A lysine with an arginine beside it

A lysine sits on one strand of this small protein with an arginine right beside it, and together they put two positive charges on a surface that also offers greasy side chains and a few polar ones. The protein is a hydrogenase formation chaperone of the HypC/HybG/HupF family, from a Candidatus Woesearchaeota archaeon; relatives of this family help assemble the metal center of hydrogenase enzymes. The binder is an antibody Fv, a heavy and a light variable domain. Every structure and every outcome below is computed, and nothing has been tested in the lab.

Target sequence: MCLAIPGKVVKVEKGFATIDYSGEQRKASTELVDVDAGDYVIVQAQFIIQKIPEKEAIEAIKVWQDKK

Starting binder, heavy then light: VH: QVQLVQSGGGVVQPRRSLRLSCAASGFTFSNSWMHWVRQAPGKGLEWVAVISSDGSEKYYADSVKGRFTVSRDNSKNTLYLQMNSLRAEDTSVYYCARVRGDDDDDDLSQGPLETWGQGTLVTVSS VL: QPVLTQPPSASGSPGQRVTISCSGSSSNDGAMIVNWYQQLPGTAPKLLIYSSKYRHSGVPDRFSGSKSGTSASLAISGLQSEDEAVYYCAASFRSLPGRVVFGGGTKLTVL

Predicted starting complex, target first:
């Protein structure tokens, strides 16, 4: 199964958060996991399912980018 | 103004076909997921089908799977429902509905049905 | 298939508070987003509450919603005669992407 790429929470609104993926933003539901701006998250089927510690998230994003 | 104007209903015999249309205006149609929802006379709402903004994903209720096809033409801002092999239990008012999105390019599949068409009656009767 | 259960009817007098329940099956993961729709007689449904508790634009603040686990509730305070309608809960689920499940509807009578 492919690893999901972490995204960074930019803002939290009414039931949804805006998630940044290296400049591309998408929304996901906060129904399962409470988040704050600056958190790194995994999203599945437009639900935030997990928060990822910043260090691990940055490393995962870097590995993905280096695979060019 | 955001508006969905429906057409194509009528009375048809069982096992015949009918195509419903839903013309959209006042929003960027190609950014919105669209649904069909039906309501039999005196009954509740029943979800029928959904189509993604670019048409690449389609999902159907079990009651219509294999008989109904949802489609869209983004160049004409129009949603369609092709209904084949019609049965008496398909008699309903059919509504098209637009999933709420902000004006961004968000492809929000899990959003509410913000805008509804006026409904089109389909009667399947011999 | 998930089922959303609503009482078939509810009633209240003008000025009272009425609540309408919406219960999902706990056998399906409780990851769901609940919306509420109002249907006045002879008209299309319209959105009232989205994401369990947020009012759609133009909806009076006497309408409110809440959710706990797999159960949701719509409350109408200060009940008015024009609130007489059928109210539907509807949900989308993480396990059923793109799909919507409607409750059976609750016919609200204003006495």
């Amino acid at each position: 199964m492919c690893l999901a790429i972490p995204g960074k929470v930019v803002k939290v609104e009414k039931g949804f958060a805006t998630i940044d993926y290296s400049g591309e933003q998408r929304k996901a539901s906060t129904e399962l996991v409470d988040v704050d701006a600056g958190d790194y998250v995994i999203v599945q089927a437009q639900f935030i399912i997990q928060k990822i510690p910043e260090k691990e998230a940055i490393e995962a994003i870097k590995v993905w980018q280096d695979k060019k | 103004q955001v508006q969905l104007v429906q057409s194509g209903g009528g009375v048809v015999q069982p096992r015949r076909s009918l195509r419903l249309s839903c013309a959209a205006s006042g929003f960027t149609f190609s950014n919105s997921w669209m649904h069909w929802v039906r309501q039999a006379p005196g009954k509740g709402l029943e979800w029928v089908a959904v189509i993604s903004s670019d048409g690449s994903e389609k999902y159907y209720a079990d009651s219509v799977k294999g008989r109904f096809t949802v489609s869209r033409d983004n160049s004409k801002n129009t949603l369609y429902l092709q209904m084949n092999s019609l049965r008496a239990e398909d008699t309903s008012v059919y509504y098209c509905a637009r999933v709420r999105g902000d004006d961004d390019d968000d492809d929000l599949s899990q959003g509410p049905l913000e805008t509804w068409g006026q409904g089109t009656l389909v009667t399947v009767s011999s | 298939q998930p089922v959303l259960t609503q009482p078939p009817s509810a009633s209240g007098s003008p000025g009272q508070r009425v609540t309408i329940s919406c219960s999902g099956s706990s056998s399906n993961d409780g990851a769901m987003i609940v919306n509420w729709y109002q249907q006045l007689p002879g008209t299309a449904p319209k959105l009232l509450i989205y994401s369990s508790k947020y009012r759609h634009s133009g909806v009076p603040d006497r309408f409110s919603g809440s959710k706990s686990g797999t159960s949701a509730s719509l409350a109408i305070s200060g009940l008015q005669s024009e609130d007489e309608a059928v109210y539907y809960c509807a949900a989308s689920f993480r396990s059923l992407p793109g799909r919507v499940v409607f409750g059976g509807g609750t016919k609200l009578t204003v006495l």

Residues are counted straight along each chain, not by an antibody numbering scheme. The neighbors from the opening are the target's Arg26 and Lys27. On the binder, the third heavy loop carries six aspartates in a row, Asp102 to Asp107, followed by Leu108, Ser109 and Gln110. The starting model gives no dependable placement of the binder on the target, so early contacts can't be read closely. Each mutant is compared with the template, the best design so far, and replaces it only if it scores higher.

The first mutant, heavy S109H, scores about level with the template, which stays. The edit swaps a small hydroxyl side chain for a larger ring in the third heavy loop. Neither version settles into a reliable pose, so there are no contacts to explain the tie.

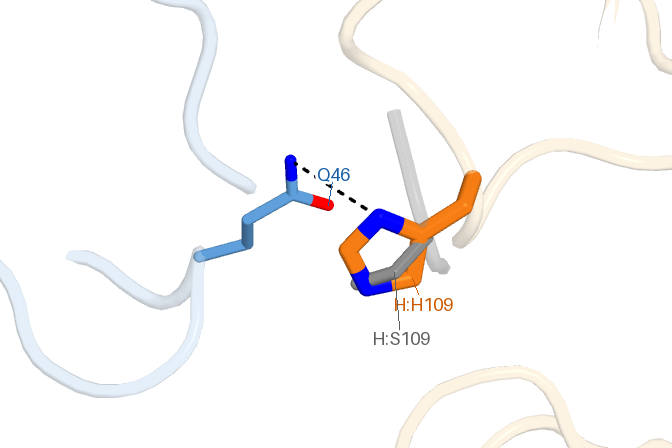
Close-up of heavy S109H, with the old side chain in gray, the new one in orange and the target's Gln46 in blue. In every panel, a dashed line is a polar contact in that particular model; the text counts only contacts that most of the models share.

Heavy D106Q also scores level, and the template is kept. It removes one negative charge from the aspartate run and leaves a neutral, polar side chain. With a basic pair on the target, that loss might be expected to matter, but again neither model is placed firmly enough to say.

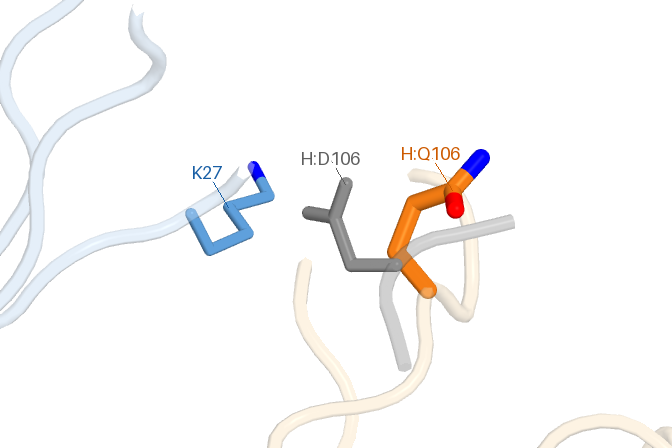
Close-up of heavy D106Q, with the old binder laid onto the new pose and the target's Lys27 drawn.

Heavy S109D scores below the template and is dropped. This edit adds a seventh acid to the loop, just beyond Leu108. The poses remain uncertain before and after, so the contacts do not explain the drop.

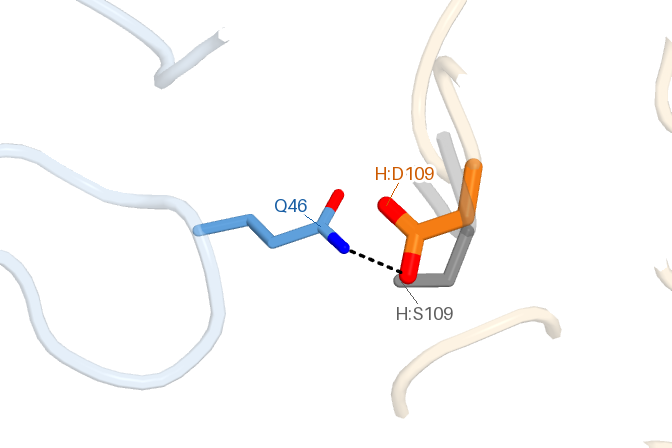
Close-up of heavy S109D, with the target's Gln46 drawn.

Heavy Q110L scores above the template and becomes the new one. Gln110 has no dependable contact in the old model, while Leu110 nestles against the target's Phe16, Gln46 and Phe47. A likely reason is that a greasy side chain suits the two phenylalanines better than a polar amide does.

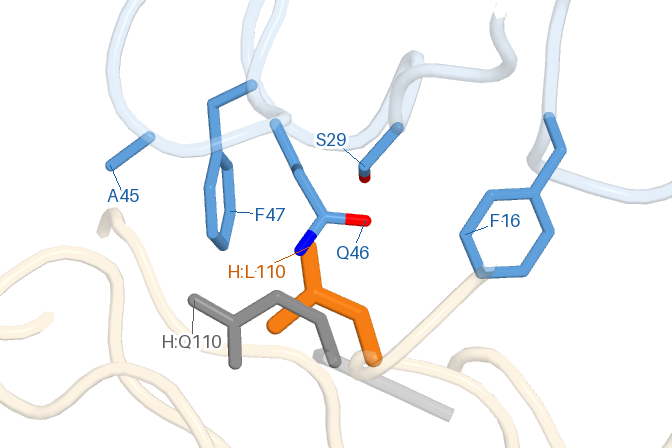
Close-up of heavy Q110L, with the target's Phe16, Ser29, Ala45, Gln46 and Phe47 drawn.

Heavy D107N, built on the Leu110 template, scores level with it and is not carried forward. Asp107 has no lasting contact with the target, and Asn107 only grazes Gln46. With so little touching on either side, a neutral result is unsurprising.

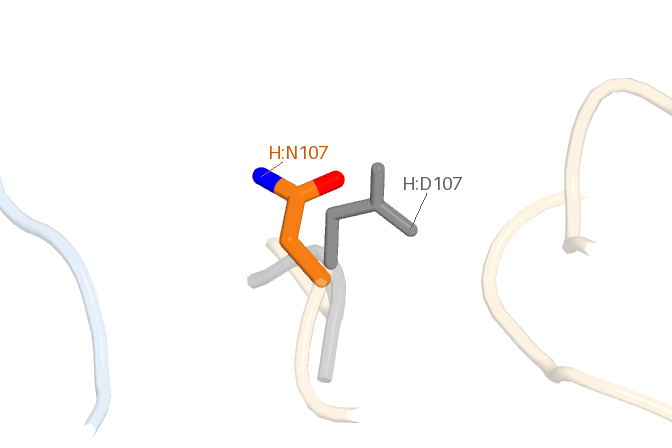
Close-up of heavy D107N, where no target residue is close enough to be drawn.

Heavy L108E scores far below the template, which stays. Leu108 rests against the target's Phe16; with Glu108 the model loses its dependable placement altogether. The probable cause is a charged side chain where a greasy one had an aromatic ring to cover.

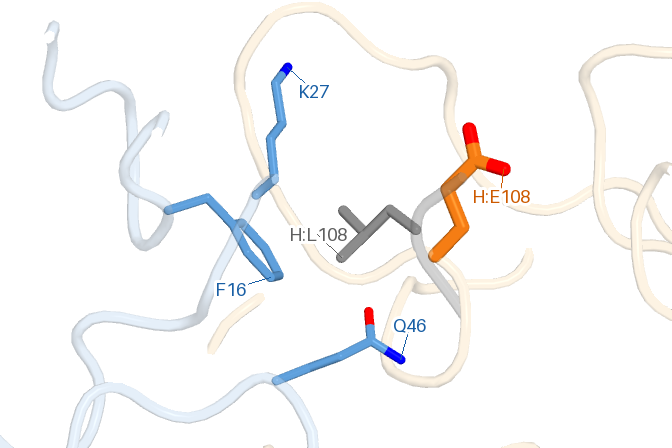
Close-up of heavy L108E, with the mutant laid onto the earlier design's pose and the target's Phe16, Lys27 and Gln46 drawn.

Light S52E, in the second light loop, scores far below the template and is rejected. Ser52 hydrogen-bonds to the target's Glu31, and the edit puts a second acid in front of that one. Repulsion between like charges probably explains the fall, and no trustworthy pose remains.

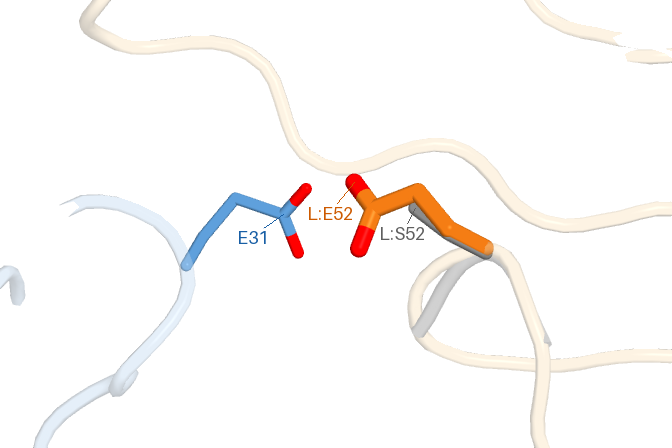
Close-up of light S52E, with the mutant laid onto the earlier design's pose and the target's Glu31 drawn.

Light A31Y, in the first light loop, scores below the template, so Ala31 stays. The small alanine sits against the target's Leu32. Tyr109 would be a different matter on another loop, but here the mutant's pose is not reliable, and the bulk of the new ring may simply be too much for the space.

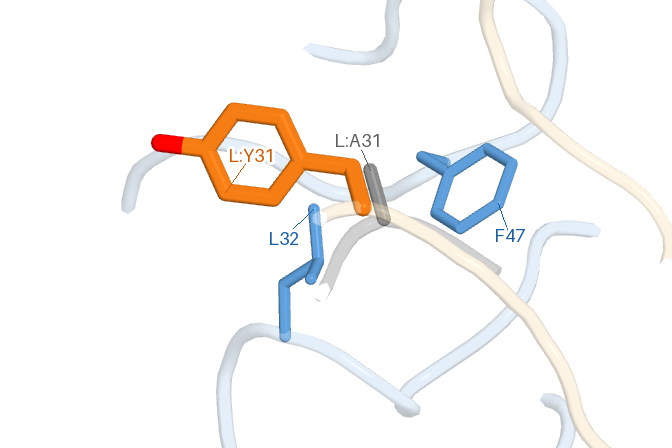
Close-up of light A31Y, with the target's Leu32 and Phe47 drawn.

Heavy D106E scores far below the template and goes no further. In the current model Asp106 forms a salt bridge with the target's Lys27. Glutamate has the same charge on a side chain one carbon longer, yet the mutant has no dependable pose. Since charge is unchanged, the extra length is the natural suspect, though the model cannot confirm it.

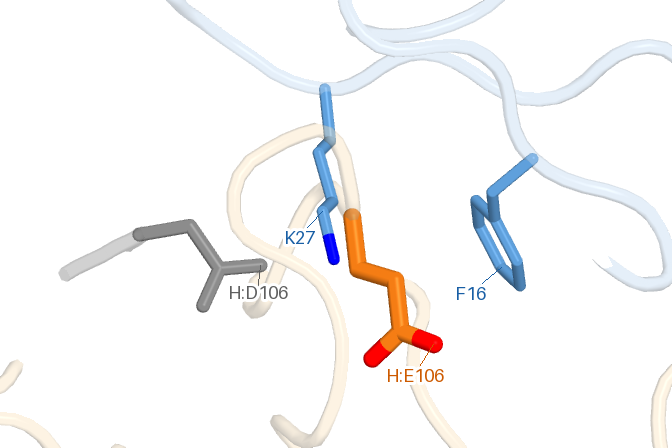
Close-up of heavy D106E, with the mutant laid onto the earlier design's pose and the target's Phe16 and Lys27 drawn.

Heavy D104E scores level with the template, which is retained. It is the same aspartate-to-glutamate change two positions earlier in the loop. Neither Asp104 nor Glu104 holds a lasting contact with the target, which probably leaves the added length with nothing to disturb.

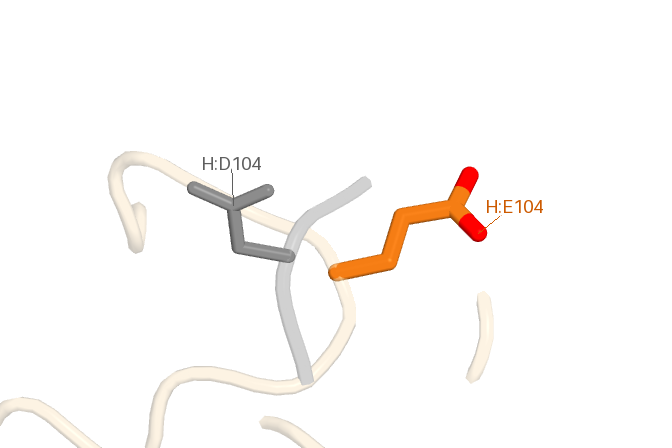
Close-up of heavy D104E, with the old binder laid onto the new pose and no target residue close enough to be drawn.

Light G30A scores level too, and Gly30 stays in the template. Both glycine and alanine lie at the fringe of the target's Glu31 and Leu32, touching them only lightly. Elsewhere, heavy Asp102 is no longer near the target's Glu13, a like-charged neighbor, but that relief brings no visible gain. One added methyl group seems too small a change to matter here.

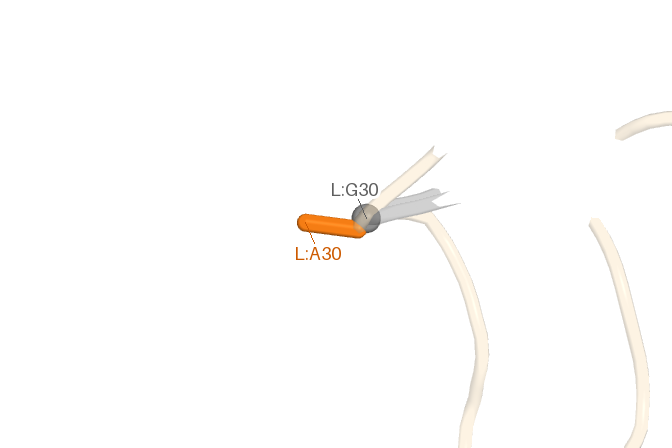
Close-up of light G30A, where no target residue is close enough to be drawn.

Heavy S109Y scores far above the template and replaces it. Ser109 makes a hydrogen bond to the target's Gln46. Tyr109 packs against Gln46 instead, its side chain hydrogen-bonds to the backbone of Ala45, and its own backbone hydrogen-bonds to Gln46. Around it, the backbone of heavy Asp107 also bonds to Gln46, light Tyr54 meets Gly15 and light Arg94 reaches Ile49. There are losses as well: the Asp106 salt bridge with Lys27 and the packing of light Ile33 on Phe16, along with the awkward approach of Asp102 to Glu13. The likeliest reason for the gain is that tyrosine combines a broad ring with a polar hydroxyl.

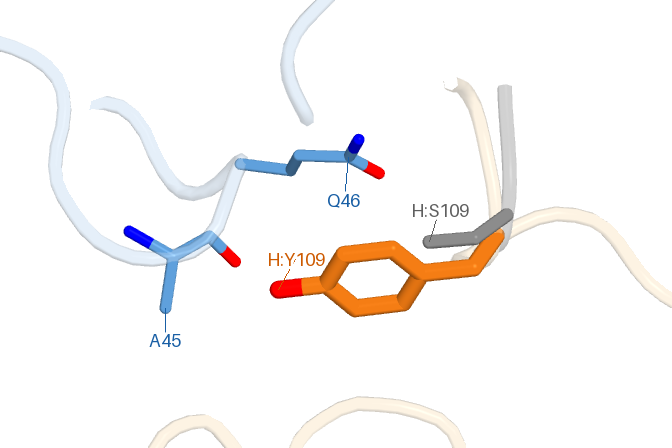
Close-up of heavy S109Y, with the target's Ala45 and Gln46 drawn.

Light R94I, in the third light loop, scores level with the Tyr109 template, so Arg94 stays. Arg94 hydrogen-bonds to the target's Gln44 and packs on Phe47 and Ile49. Ile94 gives up the hydrogen bond and Ile49, but keeps Phe47 and packs on Gln44. Farther off, heavy Asp105 gains contact with Lys27 while light Tyr50 loses Lys14. Greasy contact may roughly make up for the lost polar one.

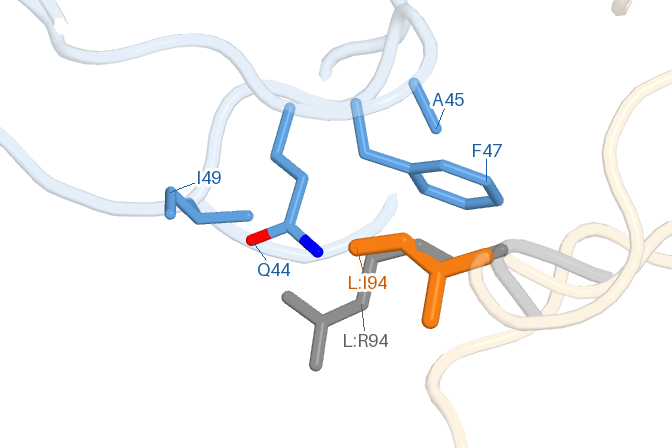
Close-up of light R94I, with the target's Gln44, Ala45, Phe47 and Ile49 drawn.

Heavy L108F scores above the template and is carried forward. Leu108 packs on the target's Phe16 and Lys27; Phe108 keeps Lys27 but trades Phe16 for Ala28. Nearby, Asp105 comes to rest on Lys27 and Asp106 forms a salt bridge with Arg26. The larger aromatic surface probably helps, perhaps along with the better-placed acids beside it.

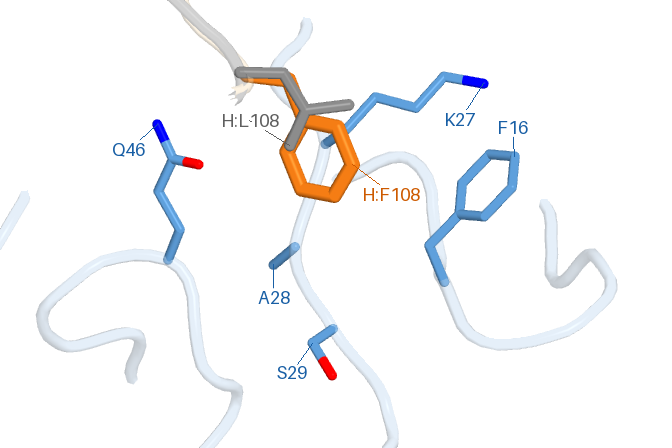
Close-up of heavy L108F, with the target's Phe16, Lys27, Ala28, Ser29 and Gln46 drawn.

Heavy Y109S, which puts the original serine back, scores far below the template, and Tyr109 stays. Ser109 keeps the backbone hydrogen bond to the target's Gln46 and adds one from its side chain, but the packing on Gln46 and the bond to the Ala45 backbone are gone. Asp105 switches its salt bridge from Arg26 to Lys27, and Asp102 no longer packs on Lys27. Phe108 gains Phe16 and light Ile33 gains Ser29, without rescuing the score. The missing ring is the plainest explanation.

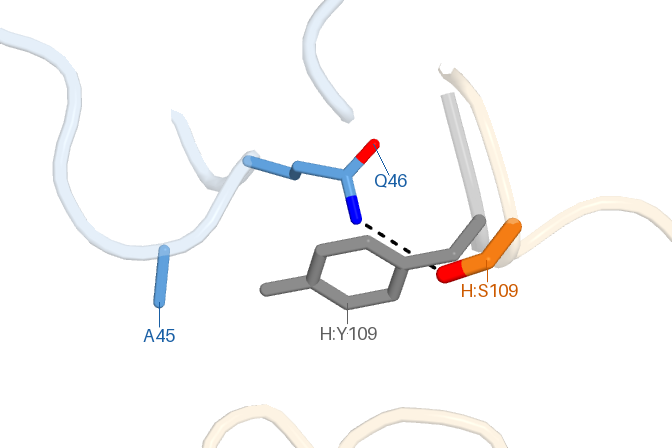
Close-up of heavy Y109S, with the target's Ala45 and Gln46 drawn.

Heavy F108D scores far below the template and is discarded. Phe108 packs on the target's Lys27 and Ala28, whereas Asp108 leaves the model without a reliable pose. An acid might have been expected to please Lys27, but the loss of greasy surface probably outweighs any such attraction.

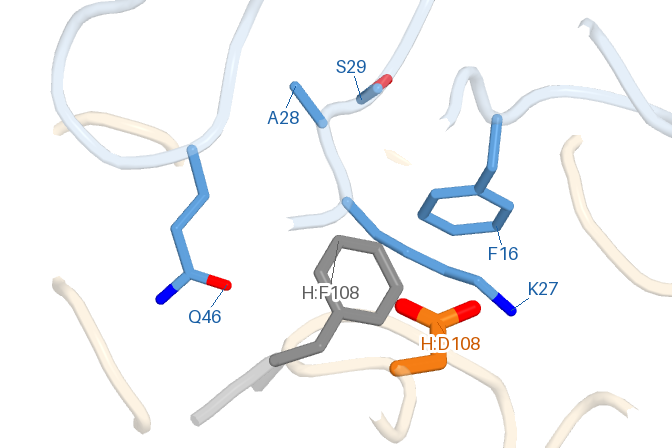
Close-up of heavy F108D, with the target's Phe16, Lys27, Ala28, Ser29 and Gln46 drawn.

Light R94I, now tried beside Phe108, scores level with the template once more, and Arg94 is retained. The local exchange is the same as before: the hydrogen bond to the target's Gln44 and the contact with Ile49 go, while packing on Gln44 and Phe47 remains. Heavy Asp102 also drifts near Glu13, an unfavorable pairing of like charges. The position seems to accept either kind of side chain.

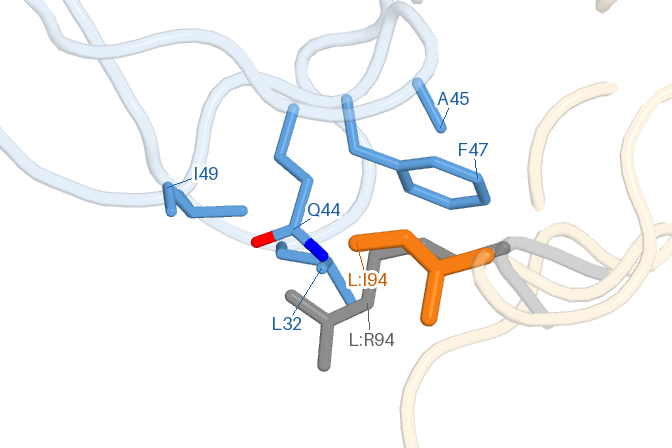
Close-up of light R94I on the later template, with the target's Leu32, Gln44, Ala45, Phe47 and Ile49 drawn.

The best design overall is therefore the template carrying heavy L108F/S109Y/Q110L. It scores far above the start, and its predicted interface is held with moderate confidence.

Final binder, heavy then light: VH: QVQLVQSGGGVVQPRRSLRLSCAASGFTFSNSWMHWVRQAPGKGLEWVAVISSDGSEKYYADSVKGRFTVSRDNSKNTLYLQMNSLRAEDTSVYYCARVRGDDDDDDFYLGPLETWGQGTLVTVSS VL: QPVLTQPPSASGSPGQRVTISCSGSSSNDGAMIVNWYQQLPGTAPKLLIYSSKYRHSGVPDRFSGSKSGTSASLAISGLQSEDEAVYYCAASFRSLPGRVVFGGGTKLTVL

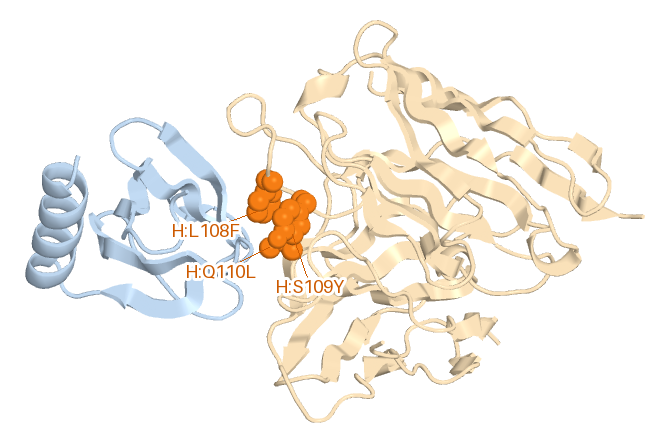
The whole final complex, with the target in pale blue, the binder in pale orange and the side chains that differ from the start as orange spheres.

What the predictions favor for this target is a third heavy loop that pairs acids with greasy and aromatic side chains. Position 108 wants a hydrophobic residue against Lys27 and Ala28: phenylalanine scores above leucine, and both acids tried there fail badly. Position 109 wants tyrosine, which serves Ala45 and Gln46; serine falls far short of it, while histidine and aspartate gave no gain on the starting design. At 110, leucine is favored over glutamine, next to Gln46 and Phe47.

The acids before them answer the basic pair. In the final model Asp102 pairs with Lys27, while Asp105 and Asp106 pair with Arg26. Only Asp106 was put to the test: glutamate is predicted to be much worse, while glutamine scored level, but on a starting model too uncertain to settle whether the charge is needed. Positions 104 and 107 tolerated the single conservative edit each received.

On the light chain, the predictions favor a small side chain at 31, beside Leu32, and a small polar one at 52, facing Glu31. Avoid an acid at 52; Lys67, which forms a salt bridge with Glu31 in the final model, shows the charge that suits that spot, though it was never varied. Position 94 accepts arginine or isoleucine, and position 30 accepts glycine or alanine, so neither looks like a place to expect much gain from those swaps.